Designing a minibinder for a phospholipase D-like domain-containing protein

The target is a phospholipase D-like domain-containing protein from Burkholderiaceae.

Target sequence: MDLVLYGVASARRSIHVLAYVVTYRPLIEALAAKARAGVDVAIAVDYSESVANDRSGYIRRGLDYLSTAGAAVCVVDRFRLMHDKAMVLDGRSVQTGSINYTAAGAQSNSENVVIGWNDLAMAEAFEQHFRSRLAQCRPLDQVR

Starting binder, the first reference: RYLEVDVRGLSPEEAYEKVKKFIEENPEFAKQKGVKIEIREEPGGSYIHVYFPESDIKYIIELR

The two are predicted to dock like this:
């Protein structure tokens, strides 16, 4: 998880997140700080895990916090399951891997976490993927 | 495409060799000159750093 937080800290213009779920508090705080600083923070999460399975509202509270900080948060329910785990940073760099953005993911013994810096072809591919999901995303405030 | 290598459960040395092999087996990476692969130890863990000087592309892979 240190590499994920490093990537967020490096971003100056935009952070576009495709996530299955987001609950890791240090990451939520880092993303919120970027949004408050005027960075274009946009987050698309999976409906099944982040909304339908969020019985306690714990996941929703973290997403609401991000939205209040100025992040554009939305929910993708067009797919049976959106398992993406990636961030596009400044349109130039990508963090991806097998890690969910959760406390369990941060403490996992066996996760791949990678950042590709300045791999513009990779960044373009992931940005196109993000835009496709975002176009089909429902704003968080329209989801109970 | 991009440097996608599964290094889960590998030692730093094993991960280094696997990354090196992936680069050698993929023409778009293998054709670049001056590629530098390093193991970097930090207080929070071990990392593989890969630098492609011709394209100014850098990859950082976390090891646990």
């Amino acid at each position: 998880m240190d590499l994920v937080l490093y990537g967020v800290a490096s971003a100056r213009r935009s952070i576009h997140v495709l996530a299955y779920v987001v609950t890791y508090r240090p990451l939520i705080e880092a993303l919120a700080a970027k949004a408050r600083a005027g960075v274009d923070v946009a987050i698309a999460v999976d409906y099944s895990e982040s909304v339908a399975n969020d019985r306690s509202g714990y996941i929703r509270r973290g997403l609401d916090y991000l939205s209040t900080a100025g992040a554009a948060v939305c929910v993708v329910d067009r797919f049976r399951l959106m398992h993406d785990k990636a961030m596009v940073l400044d349109g130039r760099s990508v963090q991806t891997g097998s890690i969910n953005y959760t406390a369990a993911g941060a403490q996992s013994n066996s996760e791949n976490v990678v950042i590709g810096w300045n791999d513009l072809a990779m960044a373009e591919a992931f940005e196109q993927h993000f835009r496709s999901r975002l176009a089909q995303c429902r704003p968080l405030d329209q989801v109970r | 495409r991009y440097l996608e290598v599964d290094v889960r459960g590998l030692s730093p040395e094993e991960a280094y060799e696997k990354v090196k092999k992936f680069i050698e087996e993929n023409p778009e990476f293998a054709k670049q000159k001056g590629v530098k692969i390093e193991i970097r130890e930090e207080p929070g863990g071990s990392y593989i750093h890969v630098y492609f000087p011709e394209s100014d592309i850098k990859y950082i892979i976390e090891l646990r």

All structures and shifts in binding described here are computed predictions, not measurements.

Problem: What is the predicted binding outcome of changing the binder by R8Y and Y59S?

Solution: A large reduction, so the reference stands. In the reference, binder loop residue R8 rests against target S110, E111 and N112, while Y59, on the binder's third strand, lies on target G116 and hydrogen-bonds to target D119. The mutant cannot be placed reliably on the target, and either change could be responsible.

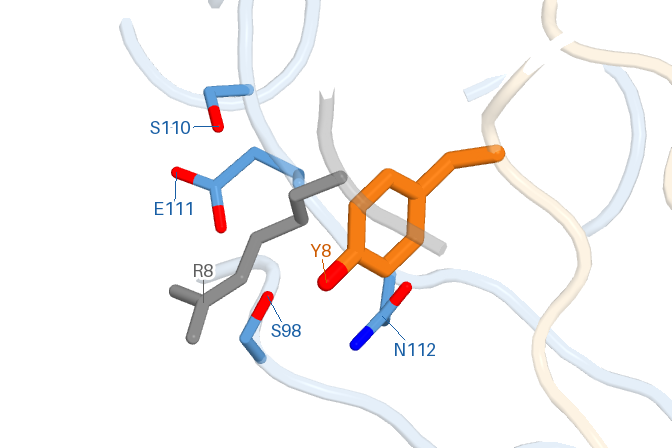
R8Y, overlaid on the earlier pose, near target S98, S110, E111 and N112, with the old side chain gray, the new one orange and target residues blue. The close-ups each come from a single predicted structure, whose polar contacts are dashed; the text counts only contacts that most of the models share.

Problem: Do R8H and I60F raise, lower or preserve predicted binding?

Solution: They lower it and are dropped. Binder H8 touches target S110 and bonds to its backbone but misses E111 and N112. On the third strand, F60 keeps isoleucine's contacts with target L3, I115 and W117. Hydrogen bonds from binder V7 to target N112 and from binder E62 to target L3 disappear, suggesting a looser fit overall.

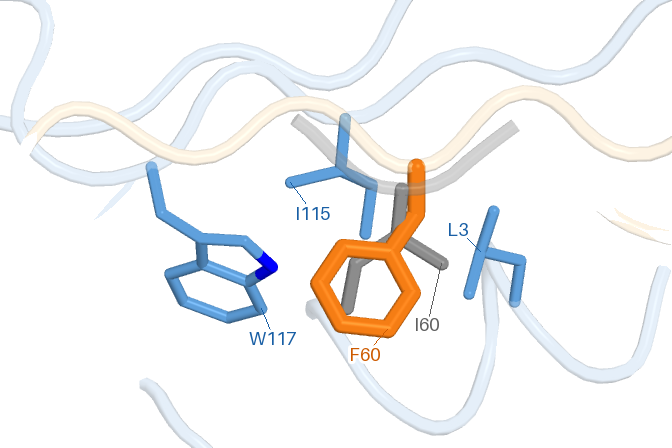
I60F beside target L3, I115 and W117.

Problem: Are R1K and K58M a predicted gain, loss or wash?

Solution: A wash, and neither is kept. Binder R1 only grazes target D119, and K1 finds no lasting partner. Like lysine, binder M58 lies against target W117 and pairs with its backbone, a bond that needs no particular side chain.

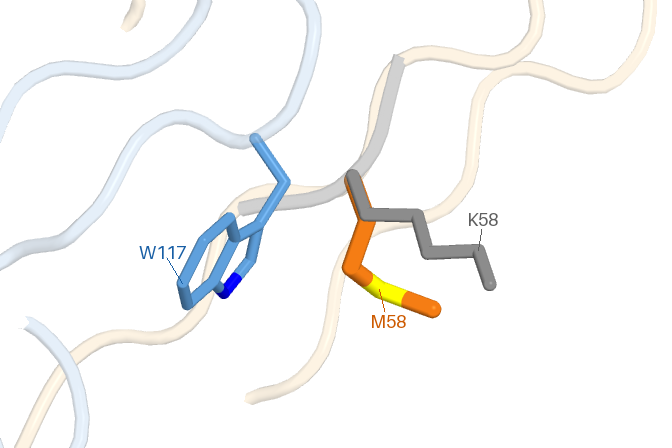
K58M beside target W117.

Problem: Which label fits the prediction for D6K and I57Y: beneficial, detrimental or neutral?

Solution: Strongly detrimental, so both are discarded. Binder loop residue D6 hydrogen-bonds to target N112 in the reference, and strand residue I57 sits against target D119. The mutant has no dependable docked arrangement. Reversing a charge or adding a bulky ring might each disturb the fit.

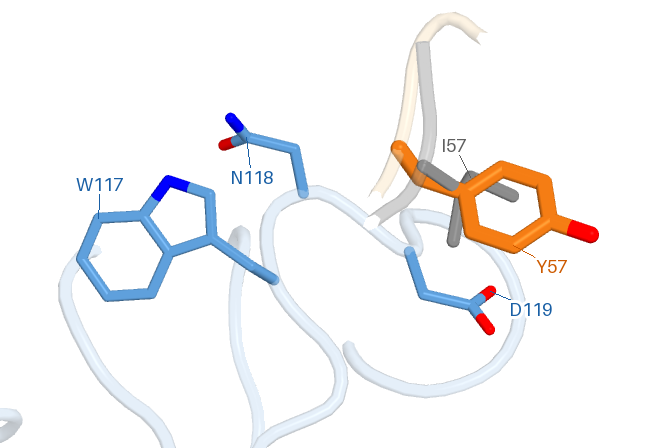
I57Y near target W117, N118 and D119.

Problem: What happens to modelled binding with K58M and R64F?

Solution: It falls, and the reference stays. Binder M58 still holds target W117. At the binder's tail, R64 only brushes target A106, S108 and N109, whereas F64 settles against target I99, E111 and V113. However, binder E62 now lies near target D2, and repulsion between these acids may outweigh the added packing.

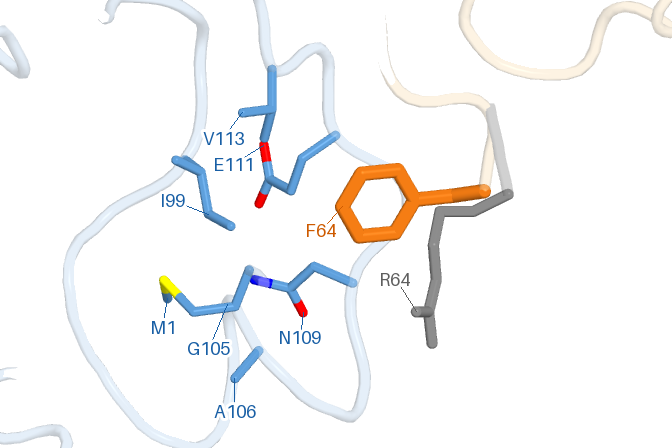
R64F among target I99, A106, N109, E111 and V113.

Problem: Are R8S and K58W expected to raise, lower or preserve binding?

Solution: They are expected to lower it, and neither is adopted. Binder W58 keeps the same contacts with target W117, but the short S8 reaches only target S110. Binder R64 gains a bond to the backbone of target S108, while binder E62 loses its bond to target L3. Lost reach at position 8 is a plausible cause, though it is not tested alone.

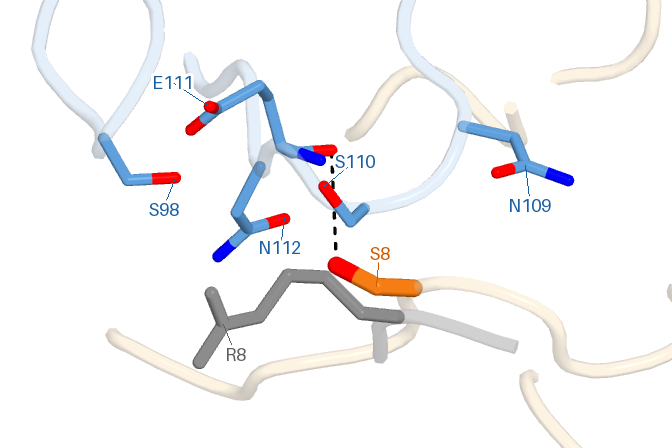
R8S near target S110, E111 and N112.

Problem: A quick check on G44N and K58Y: predicted gain, loss or wash?

Solution: Gain, and this mutant becomes the reference. Binder loop residue G44 hardly meets target D2, but asparagine supplies an amide that hydrogen-bonds to it. Binder Y58 retains the packing and backbone bond with target W117, and binder Y59 now also touches target M122. The new polar bond may help, but the two changes share the credit.

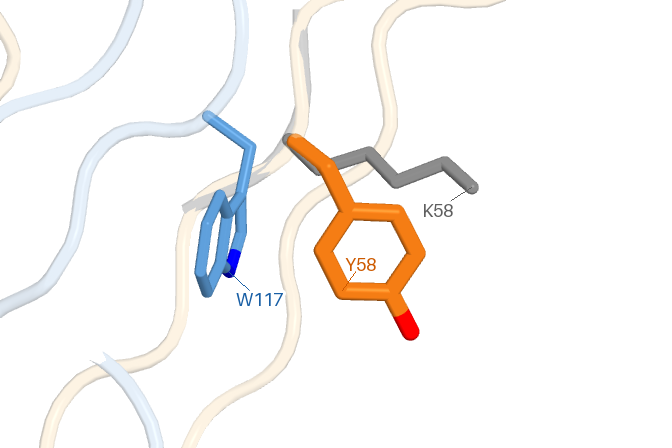
K58Y beside target W117.

Problem: Is Y59T predicted to be beneficial, detrimental or neutral?

Solution: Severely detrimental, so tyrosine stays. Binder Y59 spans target G116, D119 and M122 and hydrogen-bonds to D119. With threonine, no convincing complex emerges. Threonine also carries a hydroxyl, but it is probably too short to cover that surface or make the same bond.

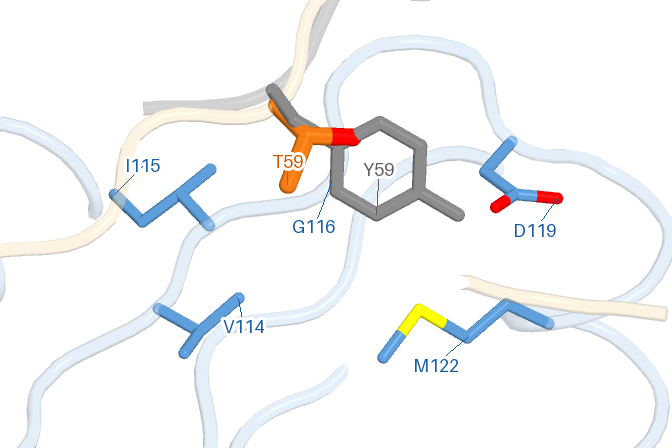
Y59T near target G116, D119 and M122.

Problem: What is the computed binding outcome of I60V?

Solution: An improvement, and V60 joins the reference. Both residues lean on target L3 and pair backbone to backbone with target I115, so the contacts do not explain the gain. Valine is smaller and still favors a strand, which might let the binder seat more comfortably.

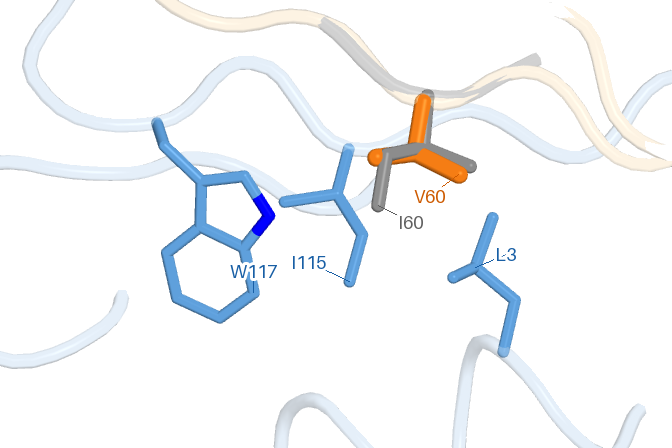
I60V beside target L3, I115 and W117.

Problem: Do R8T and Y58S raise, lower or preserve modelled binding?

Solution: They lower it and are set aside. Binder T8 keeps target S110 but gives up E111 and N112. Binder S58 retains the backbone bond to target W117 without packing against it, and binder E62 loses its bond to target L3. Both shorter side chains cover less of the target, which probably contributes.

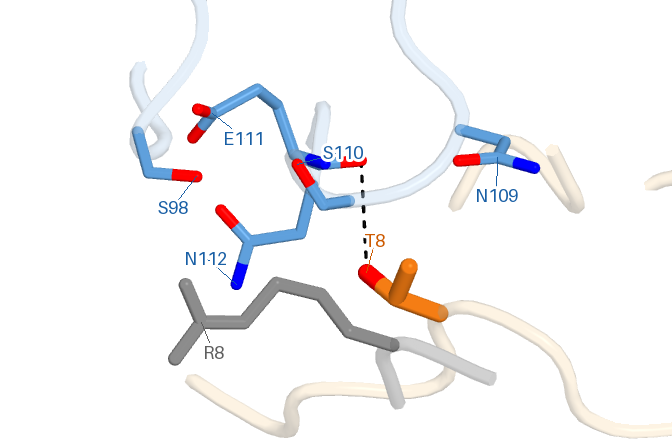
R8T near target S110, E111 and N112.

Problem: Is E62I a predicted gain, loss or wash?

Solution: A heavy loss, so glutamate remains. Binder E62 pairs its backbone with target V113, touches target L3 and V113, and hydrogen-bonds to the backbone of target M1 and L3. A carboxylate suits the exposed amides at the start of a helix. Isoleucine's side chain cannot accept such bonds, which may be why the mutant finds no reliable placement.

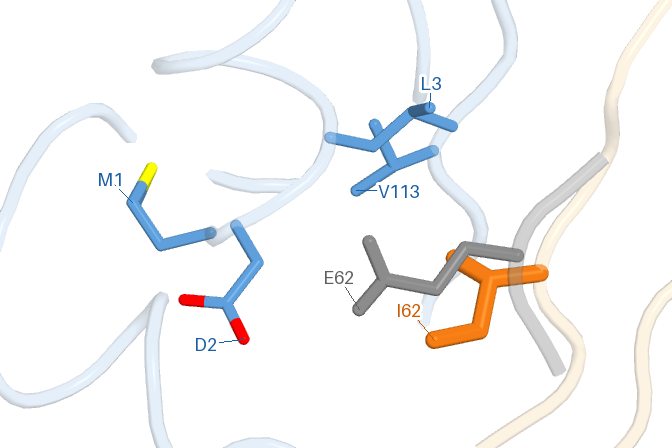
E62I near target M1, D2, L3 and V113.

Problem: Which predicted label suits R64H: beneficial, detrimental or neutral?

Solution: Detrimental, and arginine is retained. In the current reference, binder R64 hydrogen-bonds to the backbone of target G105, A106 and S108 and touches N109. Histidine keeps only the N109 contact, presumably lacking arginine's length and spread of donors. Binder E62 also loses its bond to target L3 and sits near the like-charged target D2.

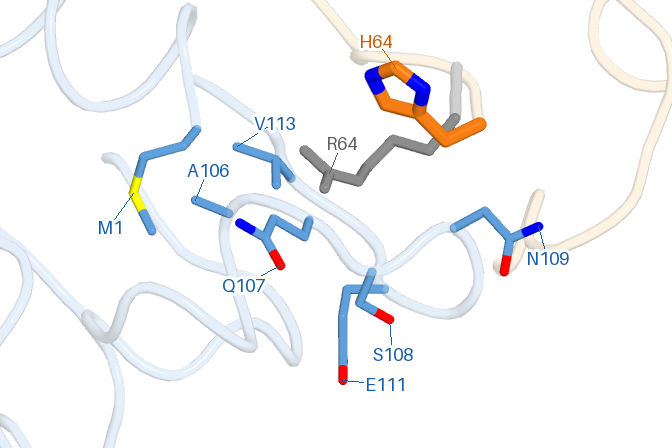
R64H near target A106, S108 and N109.

Problem: What binding outcome is expected from R8N and R64S?

Solution: A predicted reduction, leaving the reference unchanged. Binder N8 touches target S110 and hydrogen-bonds with N112, but no longer packs against target E111 or N112. Binder S64 has no steady hold on the target, and binder E62 again approaches target D2. The new bonds apparently cannot replace what the two arginines provide.

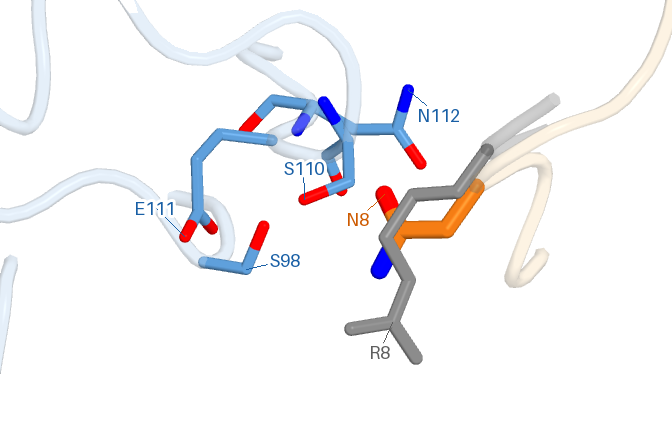
R8N near target S98, S110, E111 and N112.

Problem: Do R8T and V60I raise, lower or preserve computed binding?

Solution: They lower it sharply, and neither carries forward. Binder T8 again reaches only target S110, and the bonds from binder V7 to target N112 and binder E62 to target L3 vanish. Binder I60 adds contact with target W117, yet it undoes a change that helps on its own. An extra contact need not mean a better design.

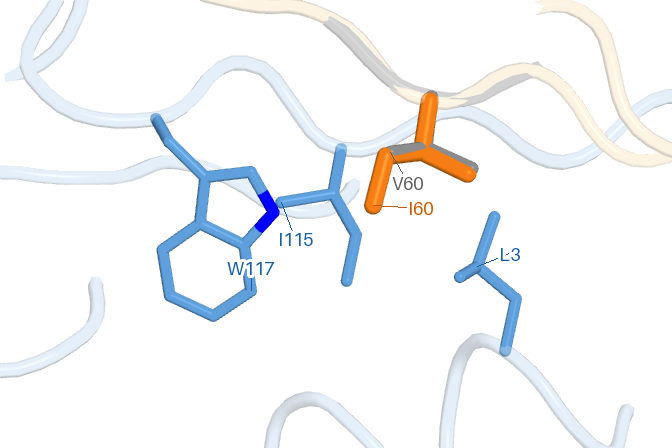
V60I beside target L3, I115 and W117.

Problem: A quick check on Y59F and I61M: predicted gain, loss or wash?

Solution: A large loss, so the reference holds. Binder F59 still lies on target G116 and D119, but lacks the hydroxyl for bonding to D119 and loses touch with target M122. Next along the strand, M61 meets target V114 as isoleucine does. Binder Y2 and E62 lose packing on target T96 and V113, respectively. The missing hydroxyl is a reasonable suspect, although I61M may contribute.

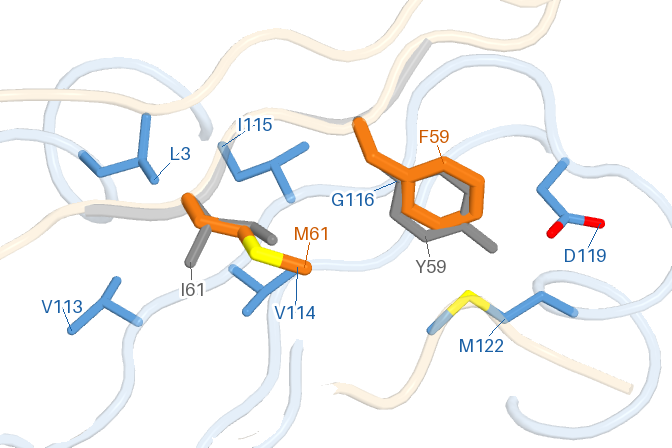
Y59F and I61M near target V114, G116, D119 and M122.

Problem: Are Y58K and I61W predicted to be beneficial, detrimental or neutral?

Solution: Beneficial, and the mutant is the new reference. Binder K58 keeps the contacts with target W117, while W61 offers target V114 a broader hydrophobic face. Binder V5 gains a backbone bond to target N112, binder R8 reaches target S98, and binder E62 bonds to the backbone of target D2. These gains seem to outweigh losses that include the bonds from binder D6 to target N112 and binder R64 to target S108. Neither change can be credited alone.

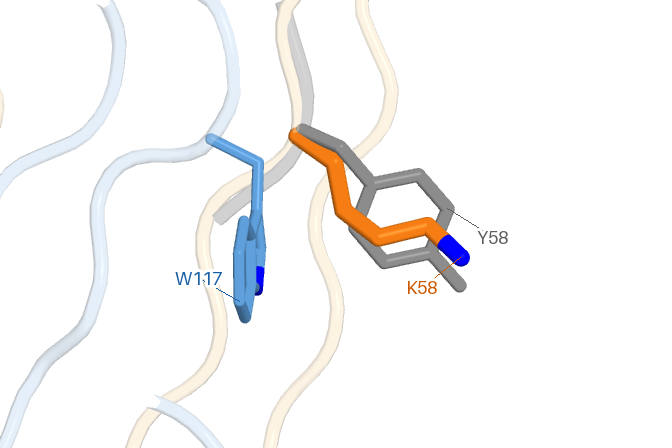
Y58K beside target W117.

Problem: What is the predicted binding outcome of V60T?

Solution: No meaningful shift, so valine stays. Binder T60 has nearly the same shape, keeps the contacts with target L3 and I115, and adds a hydrogen bond to target W117. Binder N44 gains packing on target D2, while binder R8 loses target S98. The new bond may merely repay the cost of taking a hydroxyl out of water.

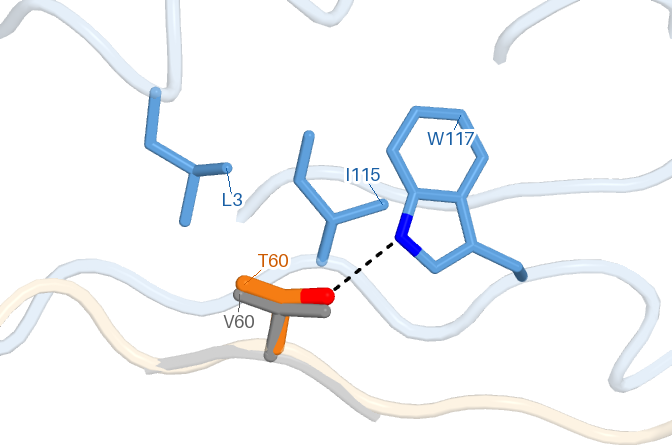
V60T beside target L3, I115 and W117.

The best design is the mutant made with Y58K and I61W. It differs from the start by G44N, I60V and I61W and is predicted to bind far better, with a confidently modelled interface.

Final sequence: RYLEVDVRGLSPEEAYEKVKKFIEENPEFAKQKGVKIEIREEPNGSYIHVYFPESDIKYVWELR

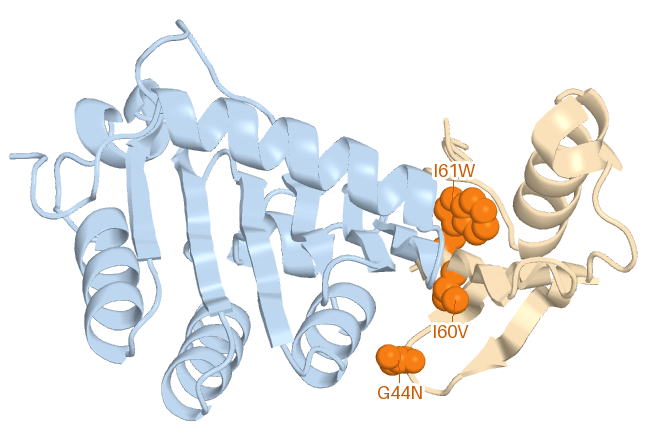
The final complex, with the target pale blue, the binder pale orange and the side chains that differ from the start as orange spheres.

The predictions favor a binder strand that pairs with target W117, I115 and V113 through the backbones of binder positions 58, 60 and 62. Along it, they favor tyrosine at 59 to cover and bond to target D119, and glutamate at 62 to meet the target's N-terminal backbone. Position 60 suits a compact valine or threonine against target L3. Position 58 appears tolerant of side chains long enough to lie on target W117, and tryptophan at 61, against target V114, does well alongside K58.

Around that strand, the predictions favor arginines at binder positions 8 and 64 to reach the target stretch from G105 to N112. The best design also has binder N44 bonded to target D2, binder Y2 against target T96, M122 and F126, and the backbones of binder V5 and V7 bonded to target N112. The changes to avoid, on these predictions, are replacing binder Y59 or E62, shortening either arginine, and adding bulk at position 60.